The starting design is a 92-residue helical minibinder that lays its fourth and fifth helices against a largely helical surface of an (Fe-S)-binding protein from a Candidatus Verstraetearchaeota archaeon.

Target sequence: MSLREMSKEKIYRDSRKCIRCGYCVYVCPSWIAHGRREPYSPRARSILAALALENPGDTELLLMSLDTIYSCNTCKRCYLECPTGVNVADMVIYVRHFLVNALAEKGKL

Starting binder: SLLMQAKEYLAAAKVLAKPSKEVDAIIKSTDIVVKAADKDGDEGLKKYSAKEIYKLFKKSQDLAEKDDDNADAAMKLAMTTPMLIYMRMKLQ

The predicted pose of the binder on its target:
Amino acid sequence: MSLREMSKEKIYRDSRKCIRCGYCVYVCPSWIAHGRREPYSPRARSILAALALENPGDTELLLMSLDTIYSCNTCKRCYLECPTGVNVADMVIYVRHFLVNALAEKGKL
Amino acid sequence: SLLMQAKEYLAAAKVLAKPSKEVDAIIKSTDIVVKAADKDGDEGLKKYSAKEIYKLFKKSQDLAEKDDDNADAAMKLAMTTPMLIYMRMKLQ
């Protein structure tokens, strides 16, 4: 519980707010830099953040999520465009802390 | 780049830091890792294990929870060190 205002519950609620409009994707610098591939999009990050938190014992999922989660610039461009207010940057920051701790516990550092 | 993100977070931590020996020590130790990676690339970063950098992360995370005056600086340090850990893990 490192972030006071972010929680697993808020991440779950925020991921459910997505209406799949795609406005966040087109403004994401990481998405553009990675060849406009969906795994490097803000909405993919929000989904993967929730999945990683739901499945803390799934080491392969946690390892697979690293590139997607860590390629985010935390610039909040997507947040400014999101009509339902999904703050992917804050989700990413929280999940980065979670992933480091979870992988350390599994001896994967 | 991952290194540029780490440098930006660390720079923010330095600006936000309020007087504290503990904060200064974490900043100094983190800056040493960043500078090694910046100067010597992967070989510089390899001088520090992911586990060693994880200790800096844990100190930053703990500080963010206990020092209200430095919570923001500590959070930036706790954002910096996971980037370095990920970069280091990729070399394994």

The binder's Tyr54, Phe57 and Ile85 gather around target Val100, while its Pro82, Met83 and Tyr86 rest on target Tyr70. From the first helix, its Gln5 and Tyr9 hydrogen-bond to the target loop spanning Cys72 to Thr74.

All structures, and all verdicts on whether binding rises, falls or holds, are computed rather than measured. Substitutions are always in the binder, and each variant is built from and compared with the best design so far, called the reference.

What happens on changing phenylalanine 57 to tryptophan, proline 82 to tryptophan and isoleucine 85 to valine? Phe57 contacts target His97 and Val100, Pro82 meets target Tyr70, and Ile85 also touches Val100. The variant is a far poorer predicted binder. It cannot be placed reliably on the target, so crowding by the larger rings is only a guess.

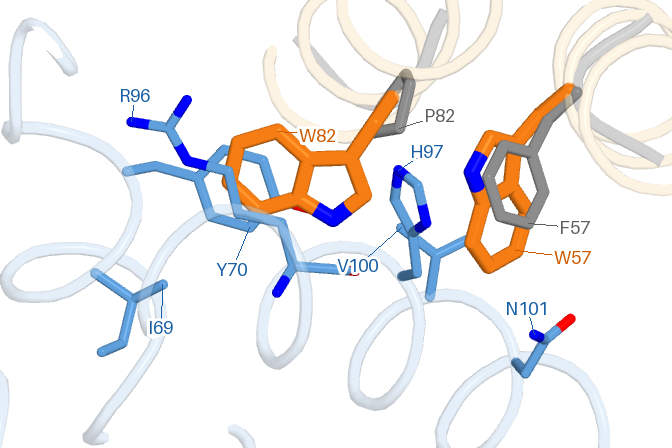
Tryptophans 57 and 82 laid onto the reference pose near target Tyr70, His97 and Val100, with old side chains gray, new ones orange and target residues blue. Each close-up shows one of several predicted models, with close polar atoms joined by dashes; the text counts only contacts that most of the models share.

How does glutamine 61 to glutamate fare, where the glutamine only grazes target His97 and Asn101? It is predicted to improve binding and becomes the reference. Binder Glu61 and Lys58 now both hydrogen-bond to Asn101, so better pairing with that exposed amide probably accounts for the gain.

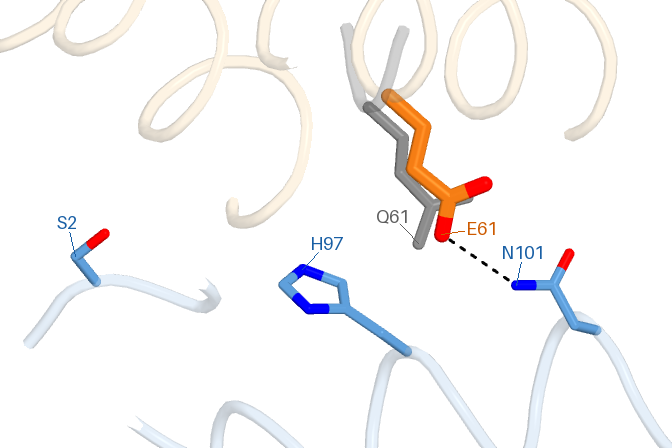
Glutamine 61 to glutamate, beside target His97 and Asn101.

What follows from tyrosine 54 to valine with alanine 78 to glutamate? Tyr54 covers target Val100, Ala104 and Leu109 and hydrogen-bonds to Asn101, while the Ala78 backbone bonds to target His97. The predicted effect is strongly negative. Glu78 reaches target Leu3 and bonds to His97, but Val54 merely brushes Leu109. Losing the broad aromatic cover seems the likelier cause, though neither substitution is tested alone.

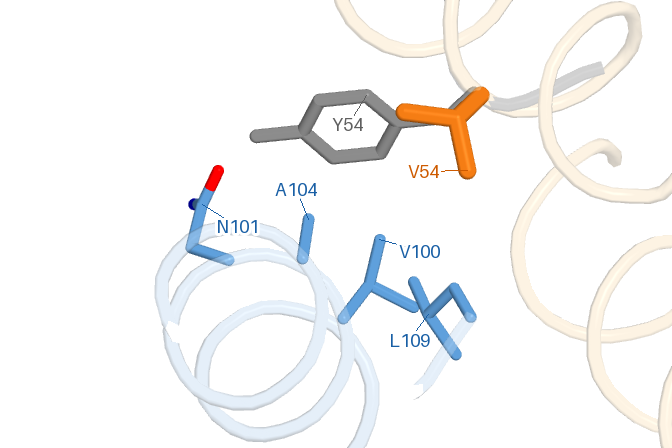
Tyrosine 54 to valine, with target Val100, Asn101, Ala104 and Leu109.

What about phenylalanine 57 to serine, aspartate 68 to glutamine and tyrosine 86 to valine? On the target, Phe57 touches His97, Val100 and Asn101, Asp68 forms a salt bridge with Arg4, and Tyr86 spans Leu66 and Tyr70. This variant badly underperforms in silico. Ser57 and Gln68 make no lasting contact, and Val86 keeps only Tyr70. Lost packing and a lost charge pair plausibly add up.

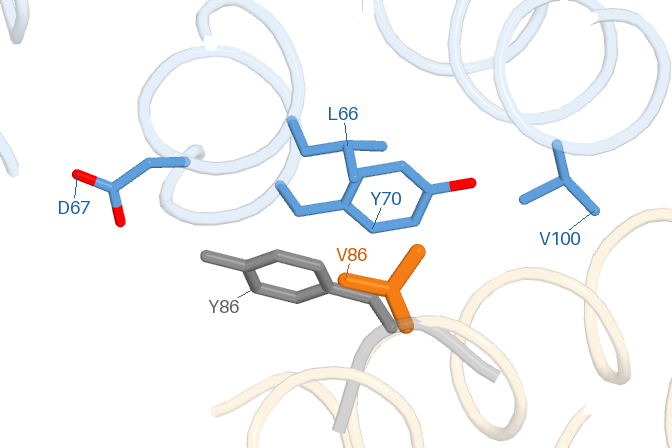
Tyrosine 86 to valine, near target Leu66 and Tyr70.

How does the design respond to isoleucine 32 to threonine, serine 60 to alanine and methionine 79 to glutamate? Of these, only Met79 steadily touches the target, at Ile93. The result is a better predicted binder, and all three substitutions carry forward. Glu79 lies against target Leu3 and Ile93, while binder Met75 and Pro82 pick up target Arg4 and Arg96, respectively. An acid may suit this arginine-bearing surface, though Thr32 and Ala60, still out of contact, could act through the fold.

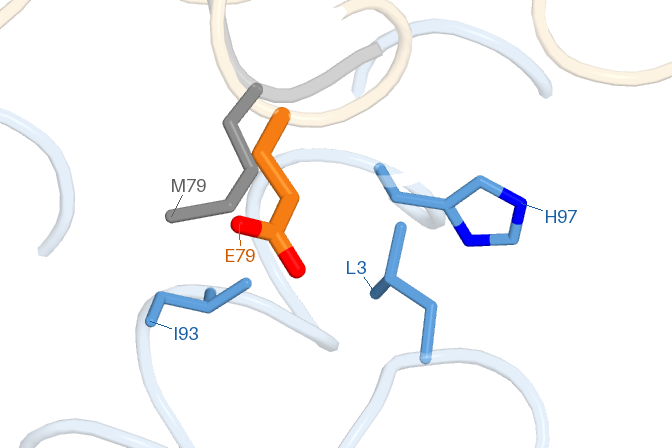
Methionine 79 to glutamate, among target Leu3, Ile93 and His97.

Leu2 of the binder leans on target Tyr70, so what does leucine 2 to methionine do? It is expected to hurt binding. Met2 still meets Tyr70, as binder Met83 now does, but binder Pro82 leaves target Arg96. These shifts offer no clear explanation, although a more flexible side chain may cost more to hold still.

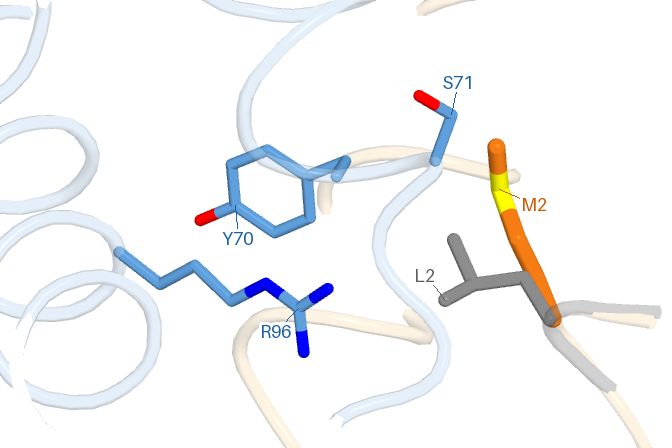
Leucine 2 to methionine, beside target Tyr70.

What is the effect of methionine 75 to glutamate, at a position resting on target Leu3 and Arg4? Predicted binding is about the same, and the reference keeps its methionine. Glu75 retains the packing, hydrogen-bonds to target Ser2 and the Arg4 backbone, and forms a salt bridge with Arg4. The cost of pulling water away from a charge may cancel these gains.

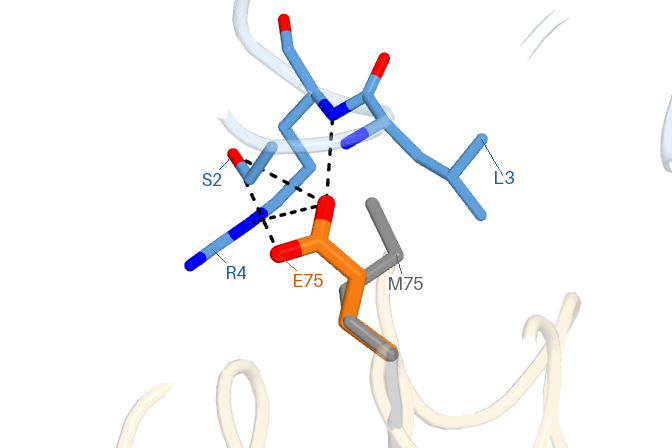
Methionine 75 to glutamate, with target Ser2, Leu3 and Arg4.

What comes of tyrosine 9 to proline, alanine 64 to methionine and methionine 89 to leucine? Tyr9 hydrogen-bonds to target Thr74, Ala64 has no stable partner, and Met89 touches target Leu109. The set is predicted to impair binding severely. Leu89 keeps Leu109 and Met64 finds target Leu3, but Pro9 loses contact and binder Gln5 trades its hydrogen bonds for a link to target Asn73. Proline, lacking a backbone amide hydrogen, may distort the first helix.

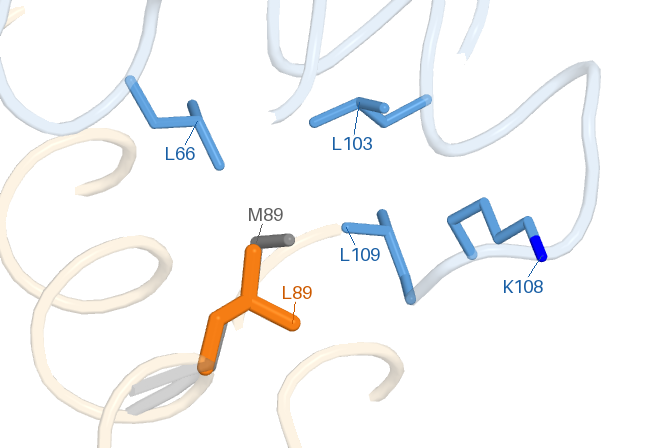
Methionine 89 to leucine, near target Leu66, Leu103 and Leu109.

How does tyrosine 86 to arginine compare, given that the ring lies on target Leu66 and Tyr70? It underperforms in silico. Arg86 reaches the same residues but forms no salt bridge with nearby target Asp67. A flexible, charged chain probably matches this nonpolar patch less well than a flat ring.

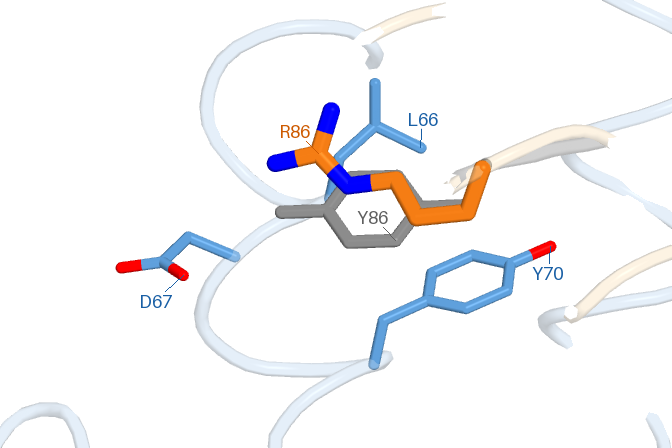
Tyrosine 86 to arginine, with target Leu66, Asp67 and Tyr70.

What results from glutamate 61 to asparagine, tyrosine 86 to isoleucine and glutamine 92 to phenylalanine? On the target, Glu61 bonds to Asn101, Tyr86 covers Leu66 and Tyr70, and Gln92 skims Leu109. The variant is a much poorer predicted binder. Asn61 switches to target His97, Ile86 keeps the tyrosine's partners, and Phe92 finds none. Binder Lys90 gains a salt bridge with target Asp67, but binder Lys58 releases Asn101 and binder Ile85 leaves target Val100, losses that may matter more.

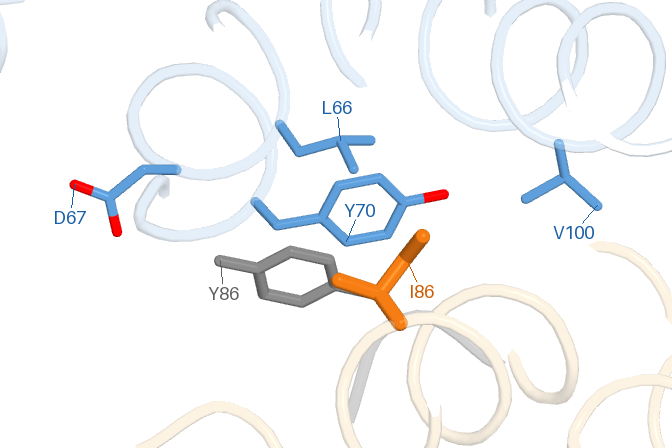
Tyrosine 86 to isoleucine, near target Leu66, Tyr70 and Val100.

And isoleucine 85 to serine, where the isoleucine sits against target Val100? The predicted effect is sharply negative. Ser85 makes no sustained contact, and binder Pro82 comes away from target Tyr70 and Arg96. Since this is the only substitution, nonpolar bulk here appears both to cover Val100 and to seat the neighboring stretch of helix.

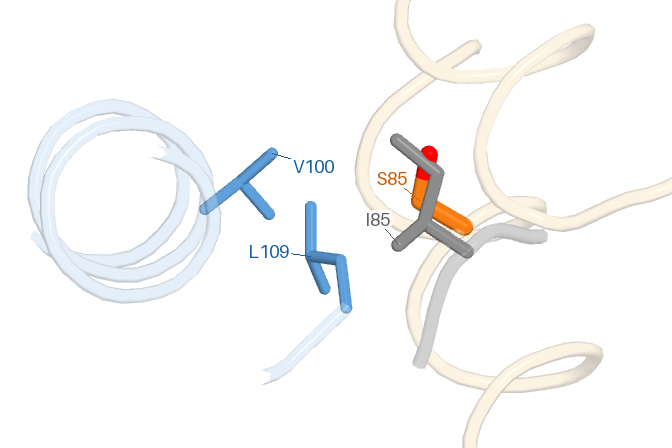
Isoleucine 85 to serine, with target Val100 and Leu109.

What do threonine 81 to alanine and proline 82 to serine do together? Thr81 has no regular target partner, whereas Pro82 touches target Tyr70, Arg96 and Val100. The pair outperforms the reference in silico and is carried forward. Ala81 stays out of contact, Ser82 hydrogen-bonds to Tyr70 through backbone and side chain, and binder Glu79 gains a salt bridge with Arg96 and a hydrogen bond to target His97. Removing proline may relax the helix into this arrangement, though the helix-favoring alanine could contribute.

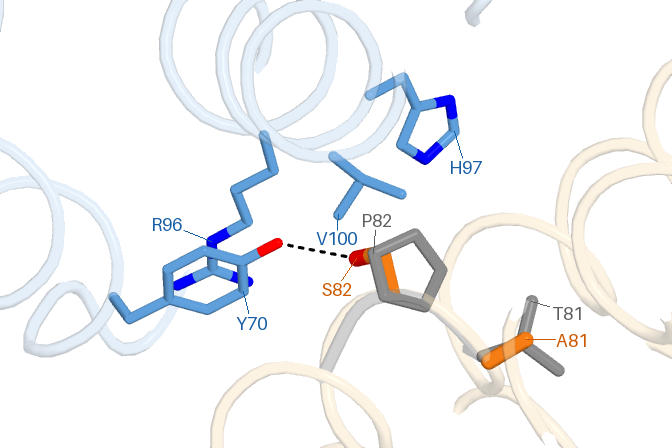
Proline 82 to serine and threonine 81 to alanine, near target Tyr70, Arg96 and His97.

What happens with glutamate 79 to leucine, when the glutamate touches target Ile93 and bonds to Arg96 and His97? It is expected to hurt binding greatly. Leu79 keeps only the Ile93 contact. A hydrocarbon side chain can supply neither salt bridge nor hydrogen bond, which suggests that these polar links are much of the position's value.

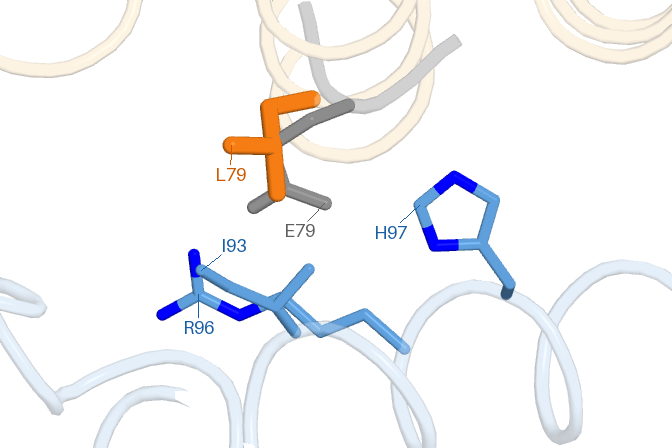
Glutamate 79 to leucine, among target Ile93, Arg96 and His97.

How does phenylalanine 57 to aspartate fare, replacing a ring that lies across target His97 and Val100? It is predicted to impair binding heavily. Asp57 hardly reaches either, and binder Glu79 loses its salt bridge with target Arg96. A short, charged group is probably ill suited to covering the nonpolar valine.

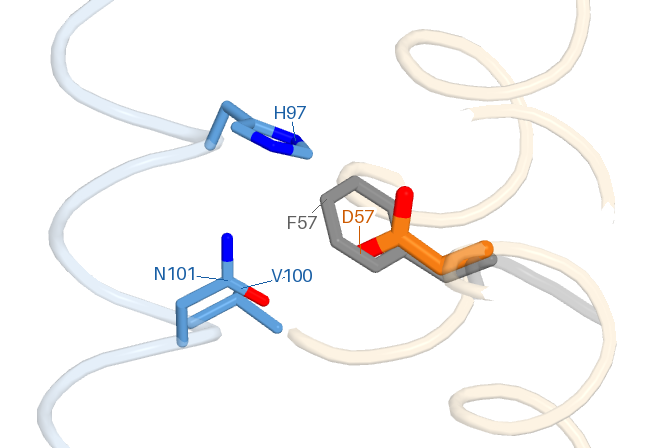
Phenylalanine 57 to aspartate, beside target His97, Val100 and Asn101.

What about alanine 50 to serine, lysine 58 to arginine and tyrosine 86 to glutamate? On the target, Ala50 meets Leu109, Lys58 now only grazes Asn101, and Tyr86 spans Leu66 and Tyr70. This is a poorer predicted binder. Ser50 holds its contact and Arg58 hydrogen-bonds to Asn101, but Glu86 gives up Leu66. Uncovering that leucine and placing an acid near target Asp67 may outweigh the new bond.

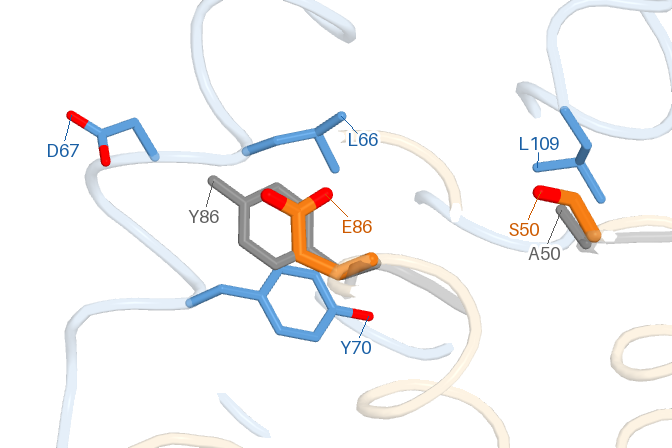
Tyrosine 86 to glutamate and alanine 50 to serine, with target Leu66, Asp67, Tyr70 and Leu109.

What follows from phenylalanine 57 to methionine with aspartate 72 to phenylalanine? Phe57 rests on target His97 and Val100, and Asp72 forms a salt bridge with target Arg4. The predicted effect is negative. Met57 retains Val100 alone, and Phe72 has no lasting contact, so either loss could be responsible. The setback is milder than with aspartate at 57, perhaps because methionine preserves some nonpolar cover.

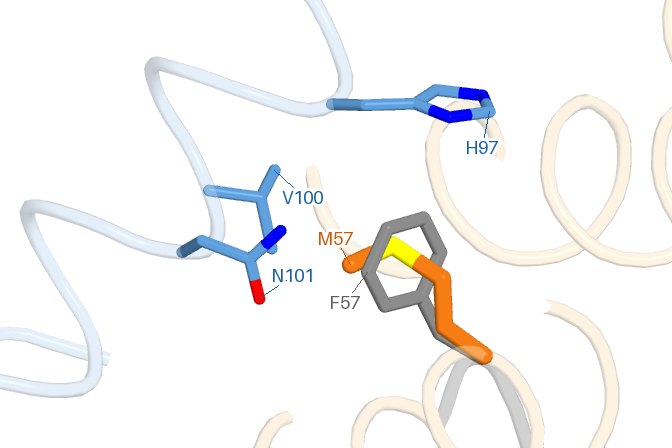
Phenylalanine 57 to methionine, near target His97 and Val100.

Glu61 of the binder hydrogen-bonds to target Asn101, so what does the reversal, glutamate 61 to glutamine, bring? Predicted binding is essentially unchanged, and the reference stands. Unlike in the starting design, Gln61 now makes the bond too, suggesting that reaching Asn101 matters more than carrying a charge.

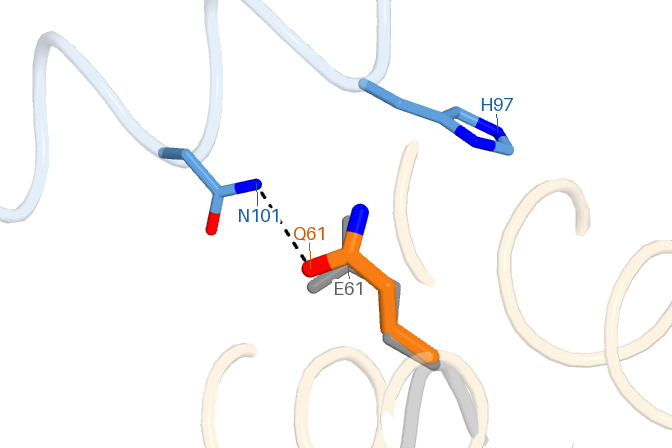
Glutamate 61 to glutamine, beside target His97 and Asn101.

How does lysine 51 to tryptophan with serine 82 to glutamine turn out? Lys51 skims target Leu109, and Ser82 hydrogen-bonds to target Tyr70. The variant underperforms in silico by a wide margin. Trp51 spreads over target Ala104, Gly107 and Leu109, and Gln82 still bonds to Tyr70 while pressing on target Arg96, whose salt bridge with binder Glu79 disappears. The longer glutamine may disturb that pairing, but the tryptophan cannot be ruled out.

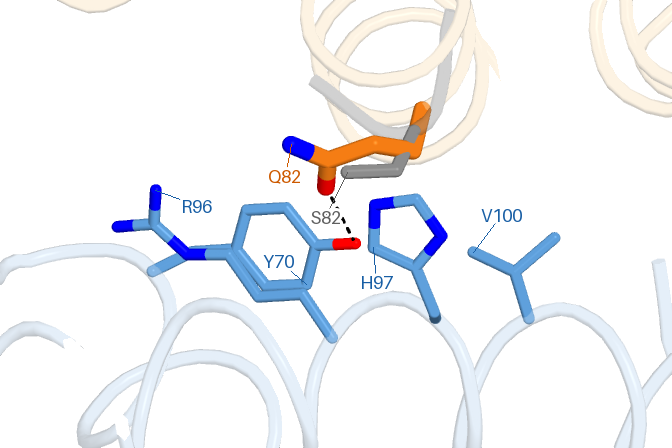
Serine 82 to glutamine, with target Tyr70, Arg96 and His97.

The best design overall, a far better predicted binder than the start, carries Thr32, Ala60, Glu61, Glu79, Ala81 and Ser82.

Its sequence is: SLLMQAKEYLAAAKVLAKPSKEVDAIIKSTDTVVKAADKDGDEGLKKYSAKEIYKLFKKAEDLAEKDDDNADAAMKLAETASMLIYMRMKLQ

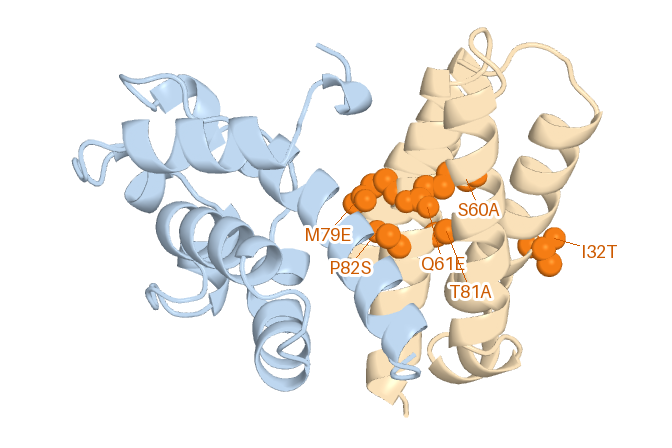
The final complex, with the target pale blue, the binder pale orange and side chains that differ from the start as orange spheres.

Against this target, the predictions favor substantial nonpolar cover: aromatic rings at binder positions 54 and 57 and isoleucine at 85 around target Val100, with tyrosine at 86 across target Leu66 and Tyr70 and leucine at 2 beside Tyr70. They also favor well-placed polar partners, namely glutamate at 79 for target Arg96 and His97, a small residue such as serine at 82 (tested with alanine at 81) for Tyr70, and glutamate or glutamine at 61 for target Asn101. Position 75 accepts methionine or glutamate.

The predictions disfavor small or charged replacements in the nonpolar patches and leucine at 79. On the less direct evidence of combined substitutions, they also argue against bulky residues at 82 and proline in place of binder Tyr9, which bonds to target Thr74.